# Designing a minibinder against Herpetosiphon single-stranded DNA-binding protein

The target, single-stranded DNA-binding protein from Herpetosiphon: MASDVNLVVIEGRVVNEPEVKVTLGNTSLTTFRIANHRWIPGGEGREGREEVNFLAVSCWGNVADRVAQRVSKGCKVVVKGRWQVRQWQDAESGQQREGHELVADDVAVTHEPRGAER

The starting minibinder, 91 residues long: SNEREKALNEIQKLMVKLSGGRSKREARTVLMFLGRPNLYEEDKPKIIEALRRSKLSEKLIDELIKALEESKSSDEAIKKVLEILRKAAAQ

Co-folded model of the target and the binder:
């Protein structure tokens, strides 16, 4: 049985320093968030406006290694990967929780900010 | 374990502090490679390279590299590196 298509390609600016964790299985995980800007054009006499979406990105293994070494807050990146939904039940409240993230197959830095910390 | 994770997080924090708030990229690279328990020998050159690129003092970098070369495991290296960084931060 073939898998359904799940592909996301999205550009954004990294809004926080990437965080790194290592799992017990020696798999690296690097996470960060991006801000994706969208211009919504006006029409019929209306002014356009800007919309900003914040997206969580997770990187595993070799992708995590590269991102940890190359990506900093303020970088502009293109992320290619898949959309992942995680569901769990909050241990304290018992409420159903849902989280969304992009699981990256590749992250390309298209611009580094001037004078950014490294 | 929880203590191993705490030690790795402290190493990252101290590297940034001791480099004047610089070297965030190098510090997380060290945390990542040093934290992989079964790949220490393979990862050691990557850790050393990150240390050499950092803005830590040359004396401190040399001391850390010596500790890494003397260590036989990730756990041993974590202990030695943390001890060296804590000592440097106390001065």
């Amino acid at each position: 049985m073939a898998s359904d298509v799940n592909l996301v390609v999205i550009e954004g600016r990294v809004v926080n320093e990437p965080e790194v964790k290592v799992t017990l299985g020696n798999t690296s995980l690097t996470t960060f968030r991006i801000a994706n800007h969208r211009w919504i054009p006006g029409g019929e006499g209306r002014e356009g406006r800007e919309e900003v979406n914040f997206l969580a990105v997770s990187c595993w293994g070799n992708v995590a290694d590269r991102v940890a070494q190359r990506v900093s807050k303020g970088c502009k990146v293109v992320v290619k990967g898949r959309w992942q939904v995680r569901q769990w039940q909050d241990a304290e409240s018992g409420q159903q929780r849902e989280g969304h993230e992009l699981v990256a197959d590749d992250v390309a830095v298209t611009h580094e900010p001037r004078g950014a910390e490294r | 374990s929880n203590e191993r994770e705490k030690a790795l997080n402290e190493i990252q924090k101290l590297m940034v502090k001791l480099s004047g708030g610089r070297s965030k990229r190098e510090a997380r690279t060290v945390l990542m490679f040093l934290g992989r328990p079964n790949l220490y020998e393979e990862d050691k050159p990557k850790i050393i390279e990150a240390l050499r690129r950092s803005k830590l003092s040359e004396k401190l970098i040399d001391e850390l590299i010596k500790a890494l070369e003397e260590s036989k495991s990730s756990d041993e290296a974590i202990k030695k590196v943390l001890e060296i960084l804590r000592k440097a931060a106390a001065q």

The site on the target combines strand residues, including Val20, Val22, Asn26 and Ser28, with a helix carrying Ala64, Asp65, Ala68 and Gln69. Nearby loops supply Glu17, Ser72, Glu112, Glu117 and Arg118. The binder meets this mix of small nonpolar, polar and charged groups mainly with its second helix and the loop that follows.

All structures here are computed, and every binding outcome is inferred from them without any measurement. Each design is made from, and compared with, the best one so far, called the baseline.

1. Binder Thr29, in the second helix, rests against target Gln69. Is T29N a favourable change for binding? No, it is predicted to be unfavourable, and the starting design remains the baseline. The mutant cannot be placed reliably on the target. Asparagine is more polar and lacks threonine's methyl group, so it may fit less well against the glutamine.

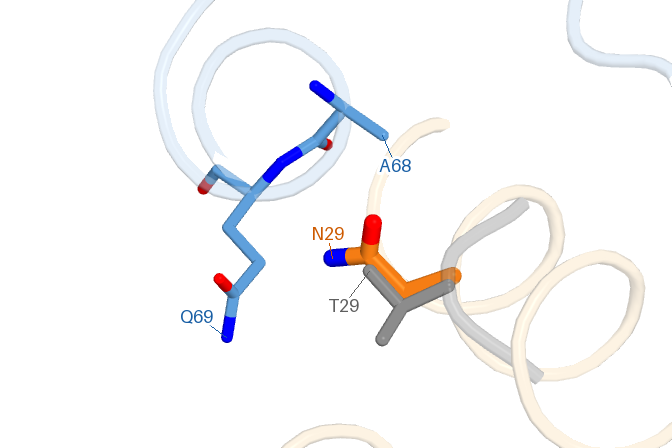
T29N near target Ala68 and Gln69, with the old side chain gray, the new one orange and target residues blue. In every panel, a dashed line is a polar contact in that particular model; the text goes by what most predictions agree on, which may be fewer bonds.

2. What happens to complex formation if the same threonine beside target Gln69 undergoes T29V? It is predicted to be favoured, and this design becomes the baseline. Val29 keeps the Gln69 contact, although binder Arg25 no longer touches target Arg70. Valine preserves threonine's branched shape while trading its hydroxyl for a methyl, which suggests that nonpolar packing is what counts here.

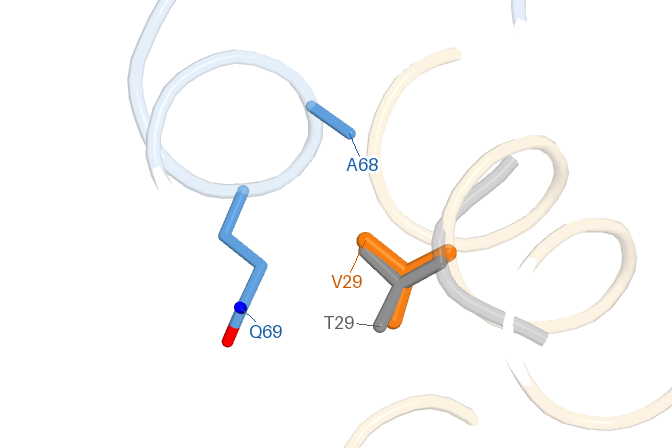
T29V beside target Ala68 and Gln69.

3. Binder Met32, also in the second helix, lies among target Val20, Ser28, Asp65 and Ala68. Which way does affinity move with M32F? Sharply downward, in the prediction, so methionine stays. No dependable bound arrangement emerges. A rigid aromatic ring probably cannot follow the space between strand and helix as a flexible methionine can.

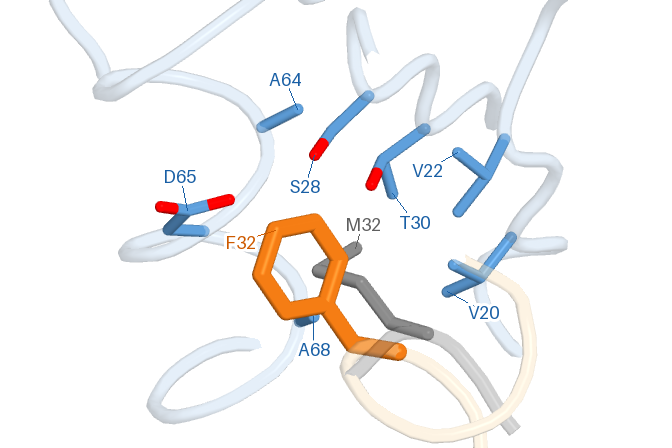
M32F among target Val20, Val22, Ser28, Thr30, Ala64, Asp65 and Ala68.

4. Binder Leu51, in the third helix, has no consistent contact with the target. Does L51I help binding? It is predicted to be neutral and is not carried forward. Ile51 also stays off the interface. Elsewhere, binder Leu8 and Leu31 now touch target Val22, and binder Leu39 touches target Asn26, without any evident benefit.

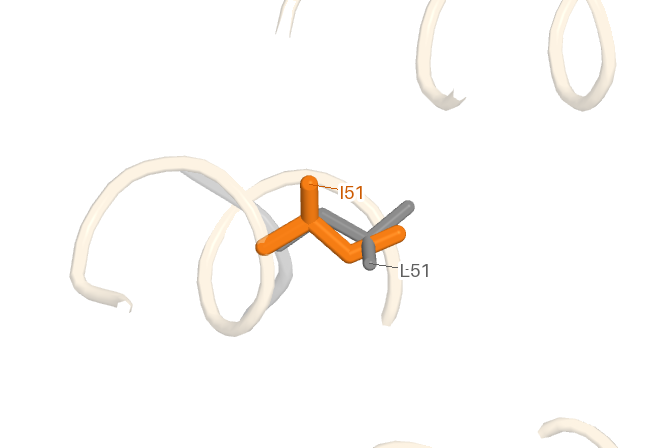
L51I, with no target residue close enough to be drawn.

5. Binder Gly21 sits in a loop without a regular target partner. Binder Arg28, in the second helix, forms a salt bridge with target Glu17, lies against Pro18, Val20 and Ala68, and hydrogen-bonds to the backbone of Ala68 and Val71. How does G21R/R28Y affect complex formation? It is predicted to be strongly disfavoured, and neither mutation is kept. The binder's placement becomes uncertain. Losing Arg28's polar network is a likely cause, though the mutations are not separated here.

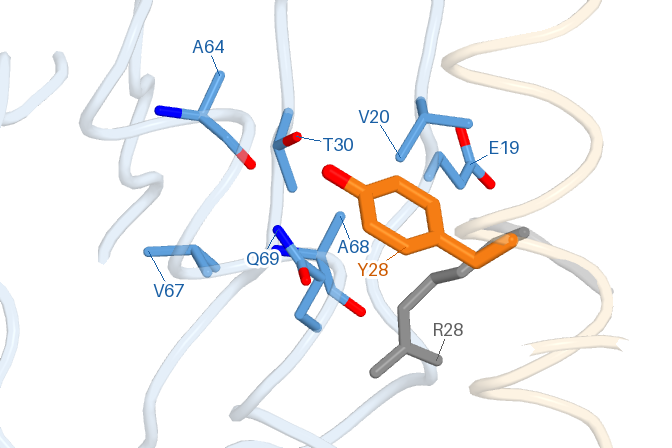
R28Y laid onto the earlier design's pose, near target residues including Glu19, Val20, Ala68 and Gln69.

6. Binder Arg28 holds that same network around target Glu17, while binder Asn38, in the loop after the second helix, only grazes target Asn26. Where does affinity go with R28A/N38H? Predicted affinity falls steeply, and the baseline stands. The model finds no convincing way to dock this design. Alanine can supply neither arginine's salt bridge nor its side-chain hydrogen bonds, but the histidine may share the blame.

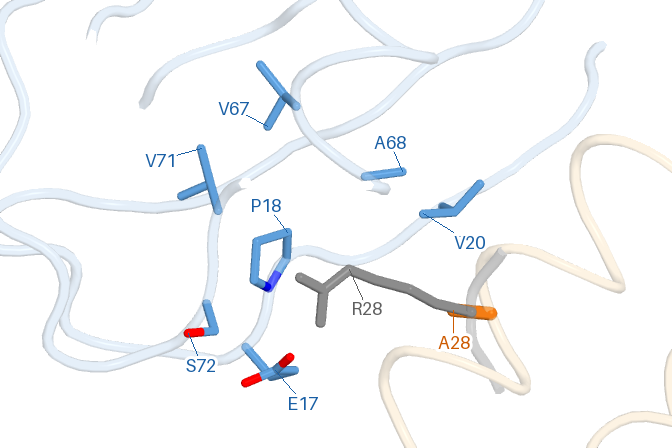
R28A with target Glu17, Pro18, Val20, Val67, Ala68, Val71 and Ser72.

7. Binder Leu31, in the second helix, touches target Val20, and binder Pro37, in the following loop, brushes target Asn26. Is L31K/P37N a favourable change? Yes, it is predicted to be highly favourable, and both mutations enter the baseline. Lys31 still lies against Val20 and adds a hydrogen bond to its backbone, while Asn37 uses its own backbone to hydrogen-bond with Asn26. Lysine offers a nonpolar stem with a polar tip, and replacing proline frees a backbone NH. Either mutation, or both, could account for the gain.

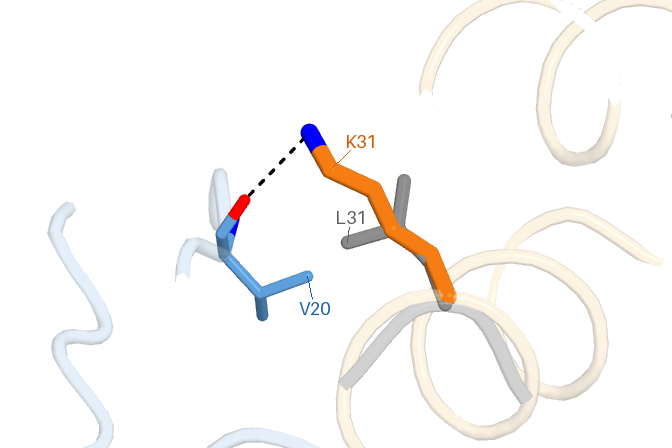
L31K beside target Val20.

8. Binder Val29 sits against target Gln69. What does V29A do to complex formation? It is predicted to be disfavoured, so valine stays. Ala29 still reaches Gln69. Binder Lys24 gains a salt bridge to target Glu17 and contact with Glu117. Binder Arg25 bonds to the backbone of target Arg70 and parts from Arg118, while binder Arg28 loses a hydrogen bond to target Ser72. The gains apparently fail to offset that loss and alanine's smaller packing surface.

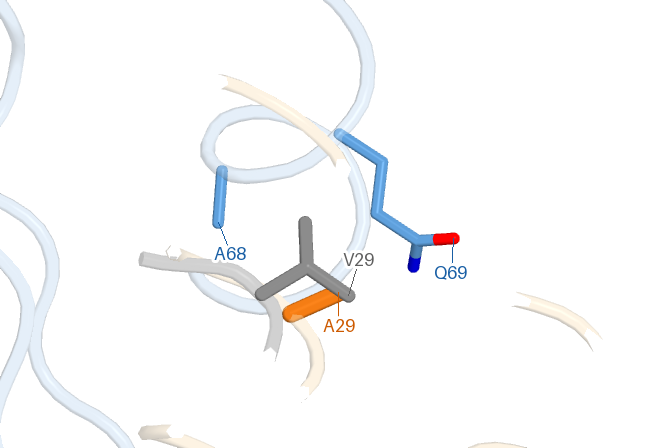
V29A beside target Ala68 and Gln69.

9. Binder Arg25, in the second helix, contacts target Gln69 and Arg118, despite sharing the latter's positive charge. In which direction does R25D move affinity? Far downward, by prediction, and it is dropped. No trustworthy pose results. An acid might seem a good partner for Arg118, but aspartate may be too short to keep arginine's contacts, and the target has acidic residues nearby too.

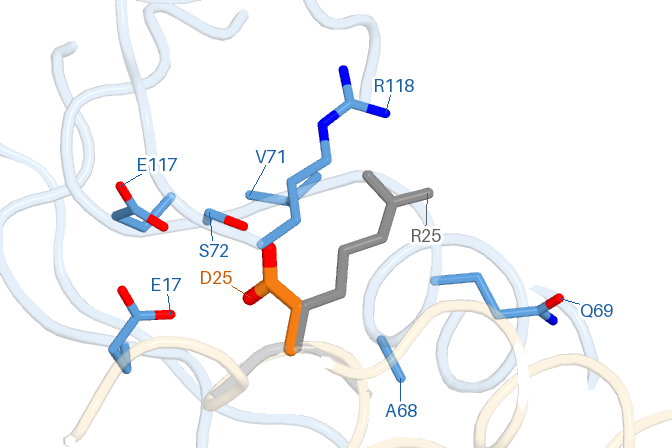
R25D laid onto the earlier design's pose, near target residues including Glu17, Gln69, Glu117 and Arg118.

10. Binder Glu5, in the first helix, makes only glancing contact with target Lys21. Would E5M benefit binding? No, the prediction is unfavourable, and glutamate is retained. Met5 merely skims target Val22. Such marginal contacts explain little, although a weak attraction to the lysine may have been lost.

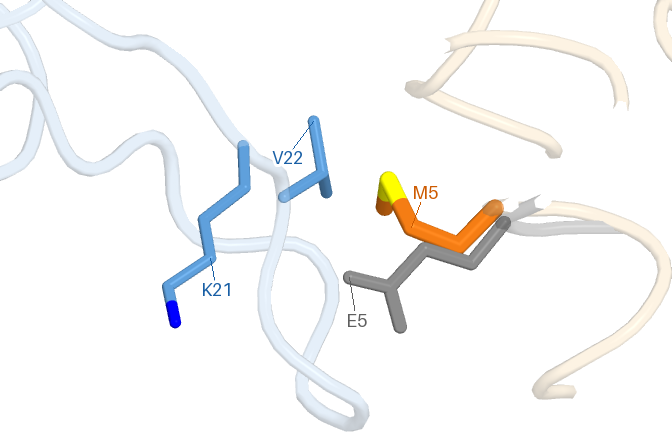
E5M near target Lys21 and Val22.

11. In the current baseline, binder Arg28 pairs with target Glu17, touches Pro18 and Val20, and hydrogen-bonds to Ser72 and the backbone of Ala68 and Val71. How does complex formation fare with R28M alone? It is predicted to be strongly disfavoured, so arginine stays. The binder adopts a different pose, with Met28 against target Val22, Asn26 and Thr27. This suggests that arginine's charged, hydrogen-bonding tip positions the binder in a way that a long nonpolar chain cannot.

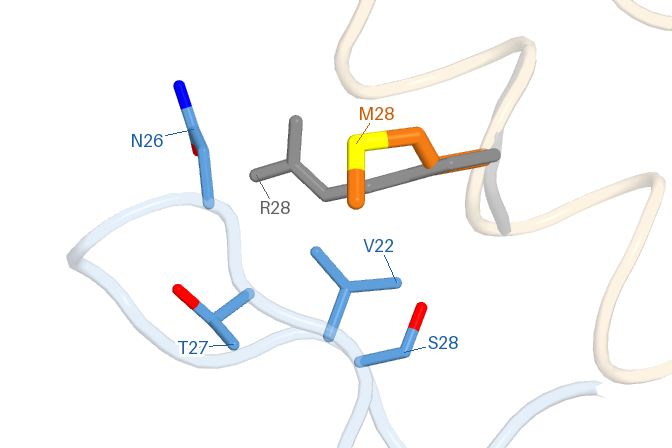
R28M with the old binder laid onto the new pose, beside target Val22, Asn26, Thr27 and Ser28.

12. Binder Met32 now nestles among target Val20, Ser28, Ala64, Asp65 and Ala68. Which way does M32N shift affinity? Modelled affinity drops greatly, and the baseline is unchanged. The bound position is left unresolved. Asparagine is probably too short and polar for this patch. Taken with the phenylalanine result, this points to a need for both nonpolar character and a slender, adaptable shape.

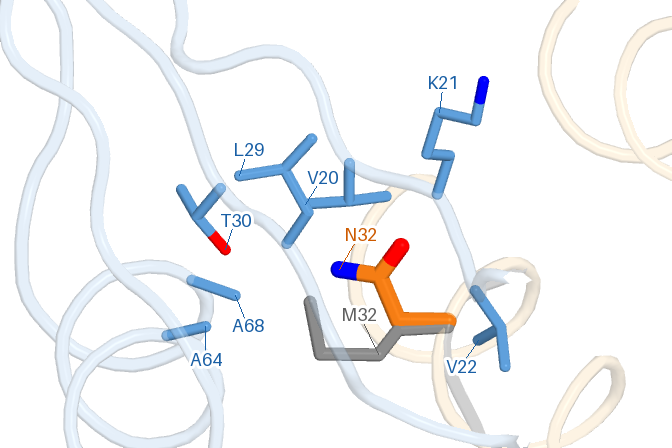
M32N laid onto the earlier design's pose, near target residues including Val20, Val22, Ala64 and Ala68.

13. Binder Arg25 lies along target Gln69 and Arg118. Is R25W favourable for binding? No, it is predicted to be very unfavourable and is set aside. There is no reliable complex from which to read new contacts. Tryptophan can stack against arginine, but here its bulk seems a poor substitute for a flexible, charged side chain.

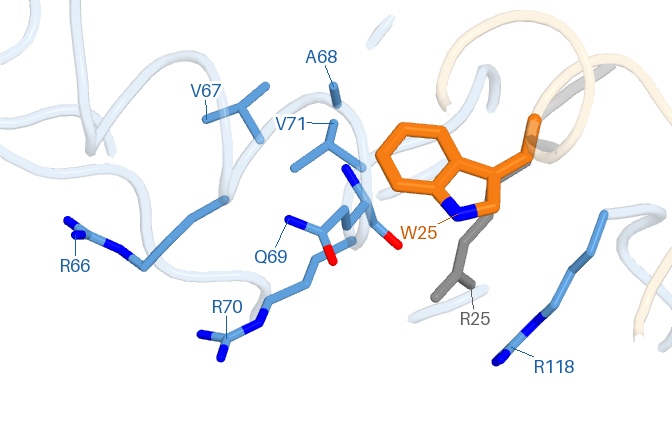
R25W laid onto the earlier design's pose, near target residues including Gln69, Arg70 and Arg118.

14. Binder Lys24, at the start of the second helix, leans on target Glu17. What is the effect of K24W on complex formation? It is predicted to be heavily disfavoured, and lysine is kept. Trp24 still touches Glu17, so the contacts alone do not explain so large a drop. Removing a positive charge next to the glutamate may contribute.

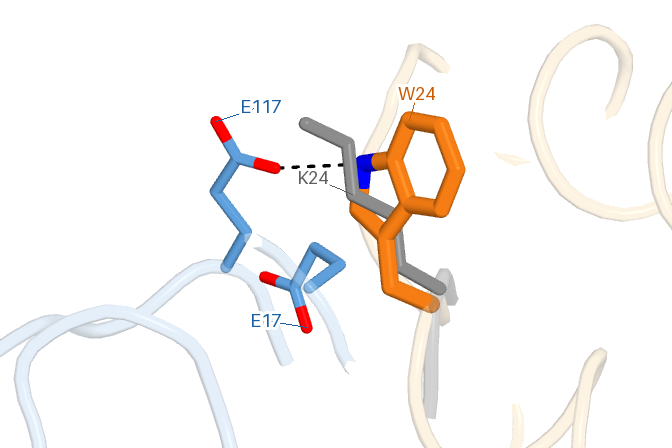
K24W near target Glu17 and Glu117.

15. Where does affinity move when R25S puts a small polar residue in place of the binder arginine touching target Gln69 and Arg118? Steeply downward, according to the prediction, and the baseline holds. The design has no well-defined pose. Serine presumably lacks the necessary reach and charge, and relieving the like-charge pairing with Arg118 does not appear to compensate.

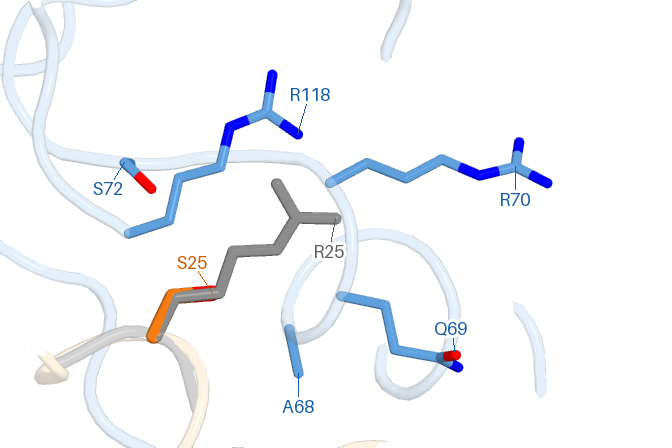
R25S laid onto the earlier design's pose, with target Ala68, Gln69, Arg70, Ser72 and Arg118.

16. Binder Lys24 contacts target Glu17. Does reversing its charge with K24D improve binding? No, it is predicted to be unfavourable and is not adopted. Asp24 remains against Glu17, bringing negative charges together. Both replacements fit a preference for positive charge here, though charge does not explain why tryptophan costs more than aspartate.

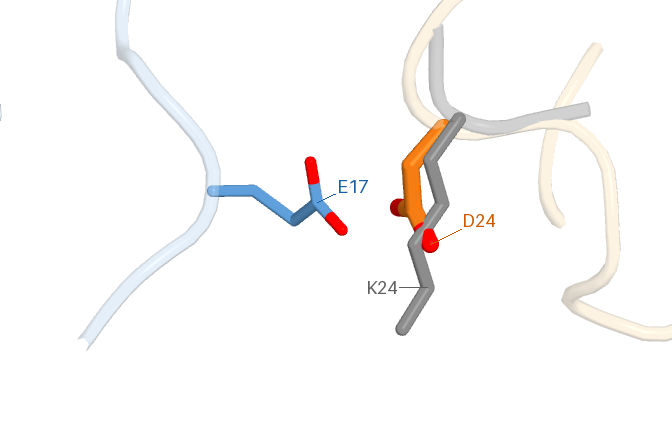
K24D beside target Glu17.

17. Binder Arg36, in the loop after the second helix, touches target Val22 and forms a salt bridge with Asp65. How does complex formation respond to R36K? It is predicted to be favoured, and the mutation joins the baseline. Lys36 keeps the salt bridge and exchanges the Val22 contact for a hydrogen bond to target Ser28. Its compact amino group may fit between Ser28 and Asp65 better than arginine's broad tip.

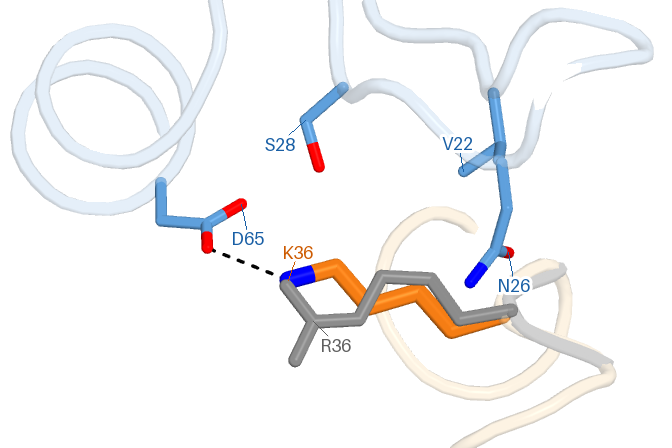
R36K among target Val22, Asn26, Ser28 and Asp65.

18. In this baseline, binder Arg25 touches target Gln69, hydrogen-bonds to Ser72 and forms a salt bridge with Glu112, while staying near Arg118. Which direction does affinity take with R25Y? Predicted affinity falls a long way, so arginine remains. Tyr25 hydrogen-bonds to the backbone of target Gln69 and Arg70 and lies against both, as well as Arg118. The links to Glu112 and Ser72 disappear, however. Binder Lys24 also leaves target Glu17, and binder Arg28 loses its bond to target Ser72. These losses probably outweigh what the tyrosine adds.

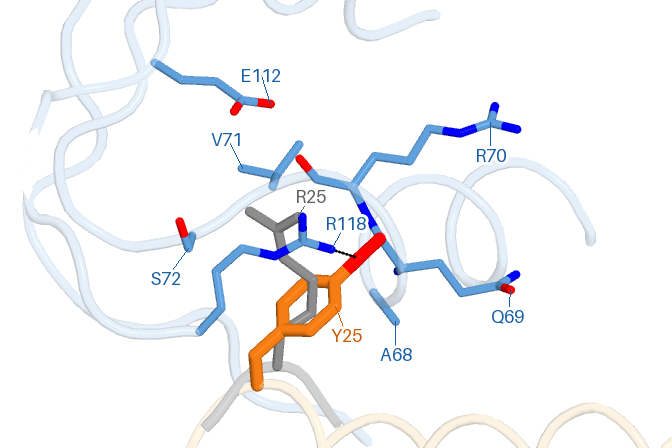
R25Y among target residues including Gln69, Arg70, Ser72, Glu112 and Arg118.

The best design overall is design 17, which carries T29V/L31K/P37N/R36K and is predicted to bind far better than the starting minibinder, with a confidently modelled interface.

Its sequence: SNEREKALNEIQKLMVKLSGGRSKREARVVKMFLGKNNLYEEDKPKIIEALRRSKLSEKLIDELIKALEESKSSDEAIKKVLEILRKAAAQ

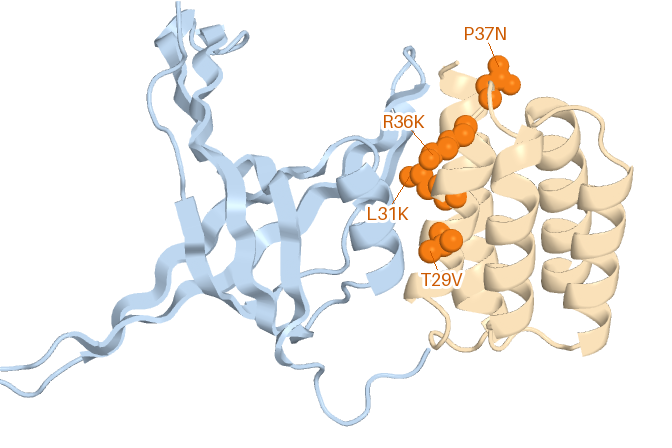
The whole final complex, with the target pale blue, the binder pale orange and the side chains that differ from the start as orange spheres.

Against this target, the predictions favour a binder helix that presents Arg25, Arg28 and Met32. Arg28 ties target Glu17 to Ser72 and the backbone of Ala68 and Val71. Arg25 reaches target Gln69, Ser72 and Glu112, and outperforms acidic, small and aromatic substitutes despite its closeness to target Arg118. Met32 supplies a flexible nonpolar chain for the patch around target Val20 and Ala64. In support, binder position 29 does best with branched, nonpolar valine against target Gln69, and position 24 with lysine beside target Glu17.

Along the target's strands, the predictions favour hydrogen-bonding partners. Binder Lys36 links target Ser28 and Asp65, while binder Lys31 and Asn37, tested only together, engage target Val20 and Asn26. The predictions argue against replacing binder Arg25 or Arg28, putting a rigid ring or a short polar group at position 32, making position 29 smaller or more polar, placing an acid or a bulky aromatic at position 24, and exchanging Glu5 for methionine.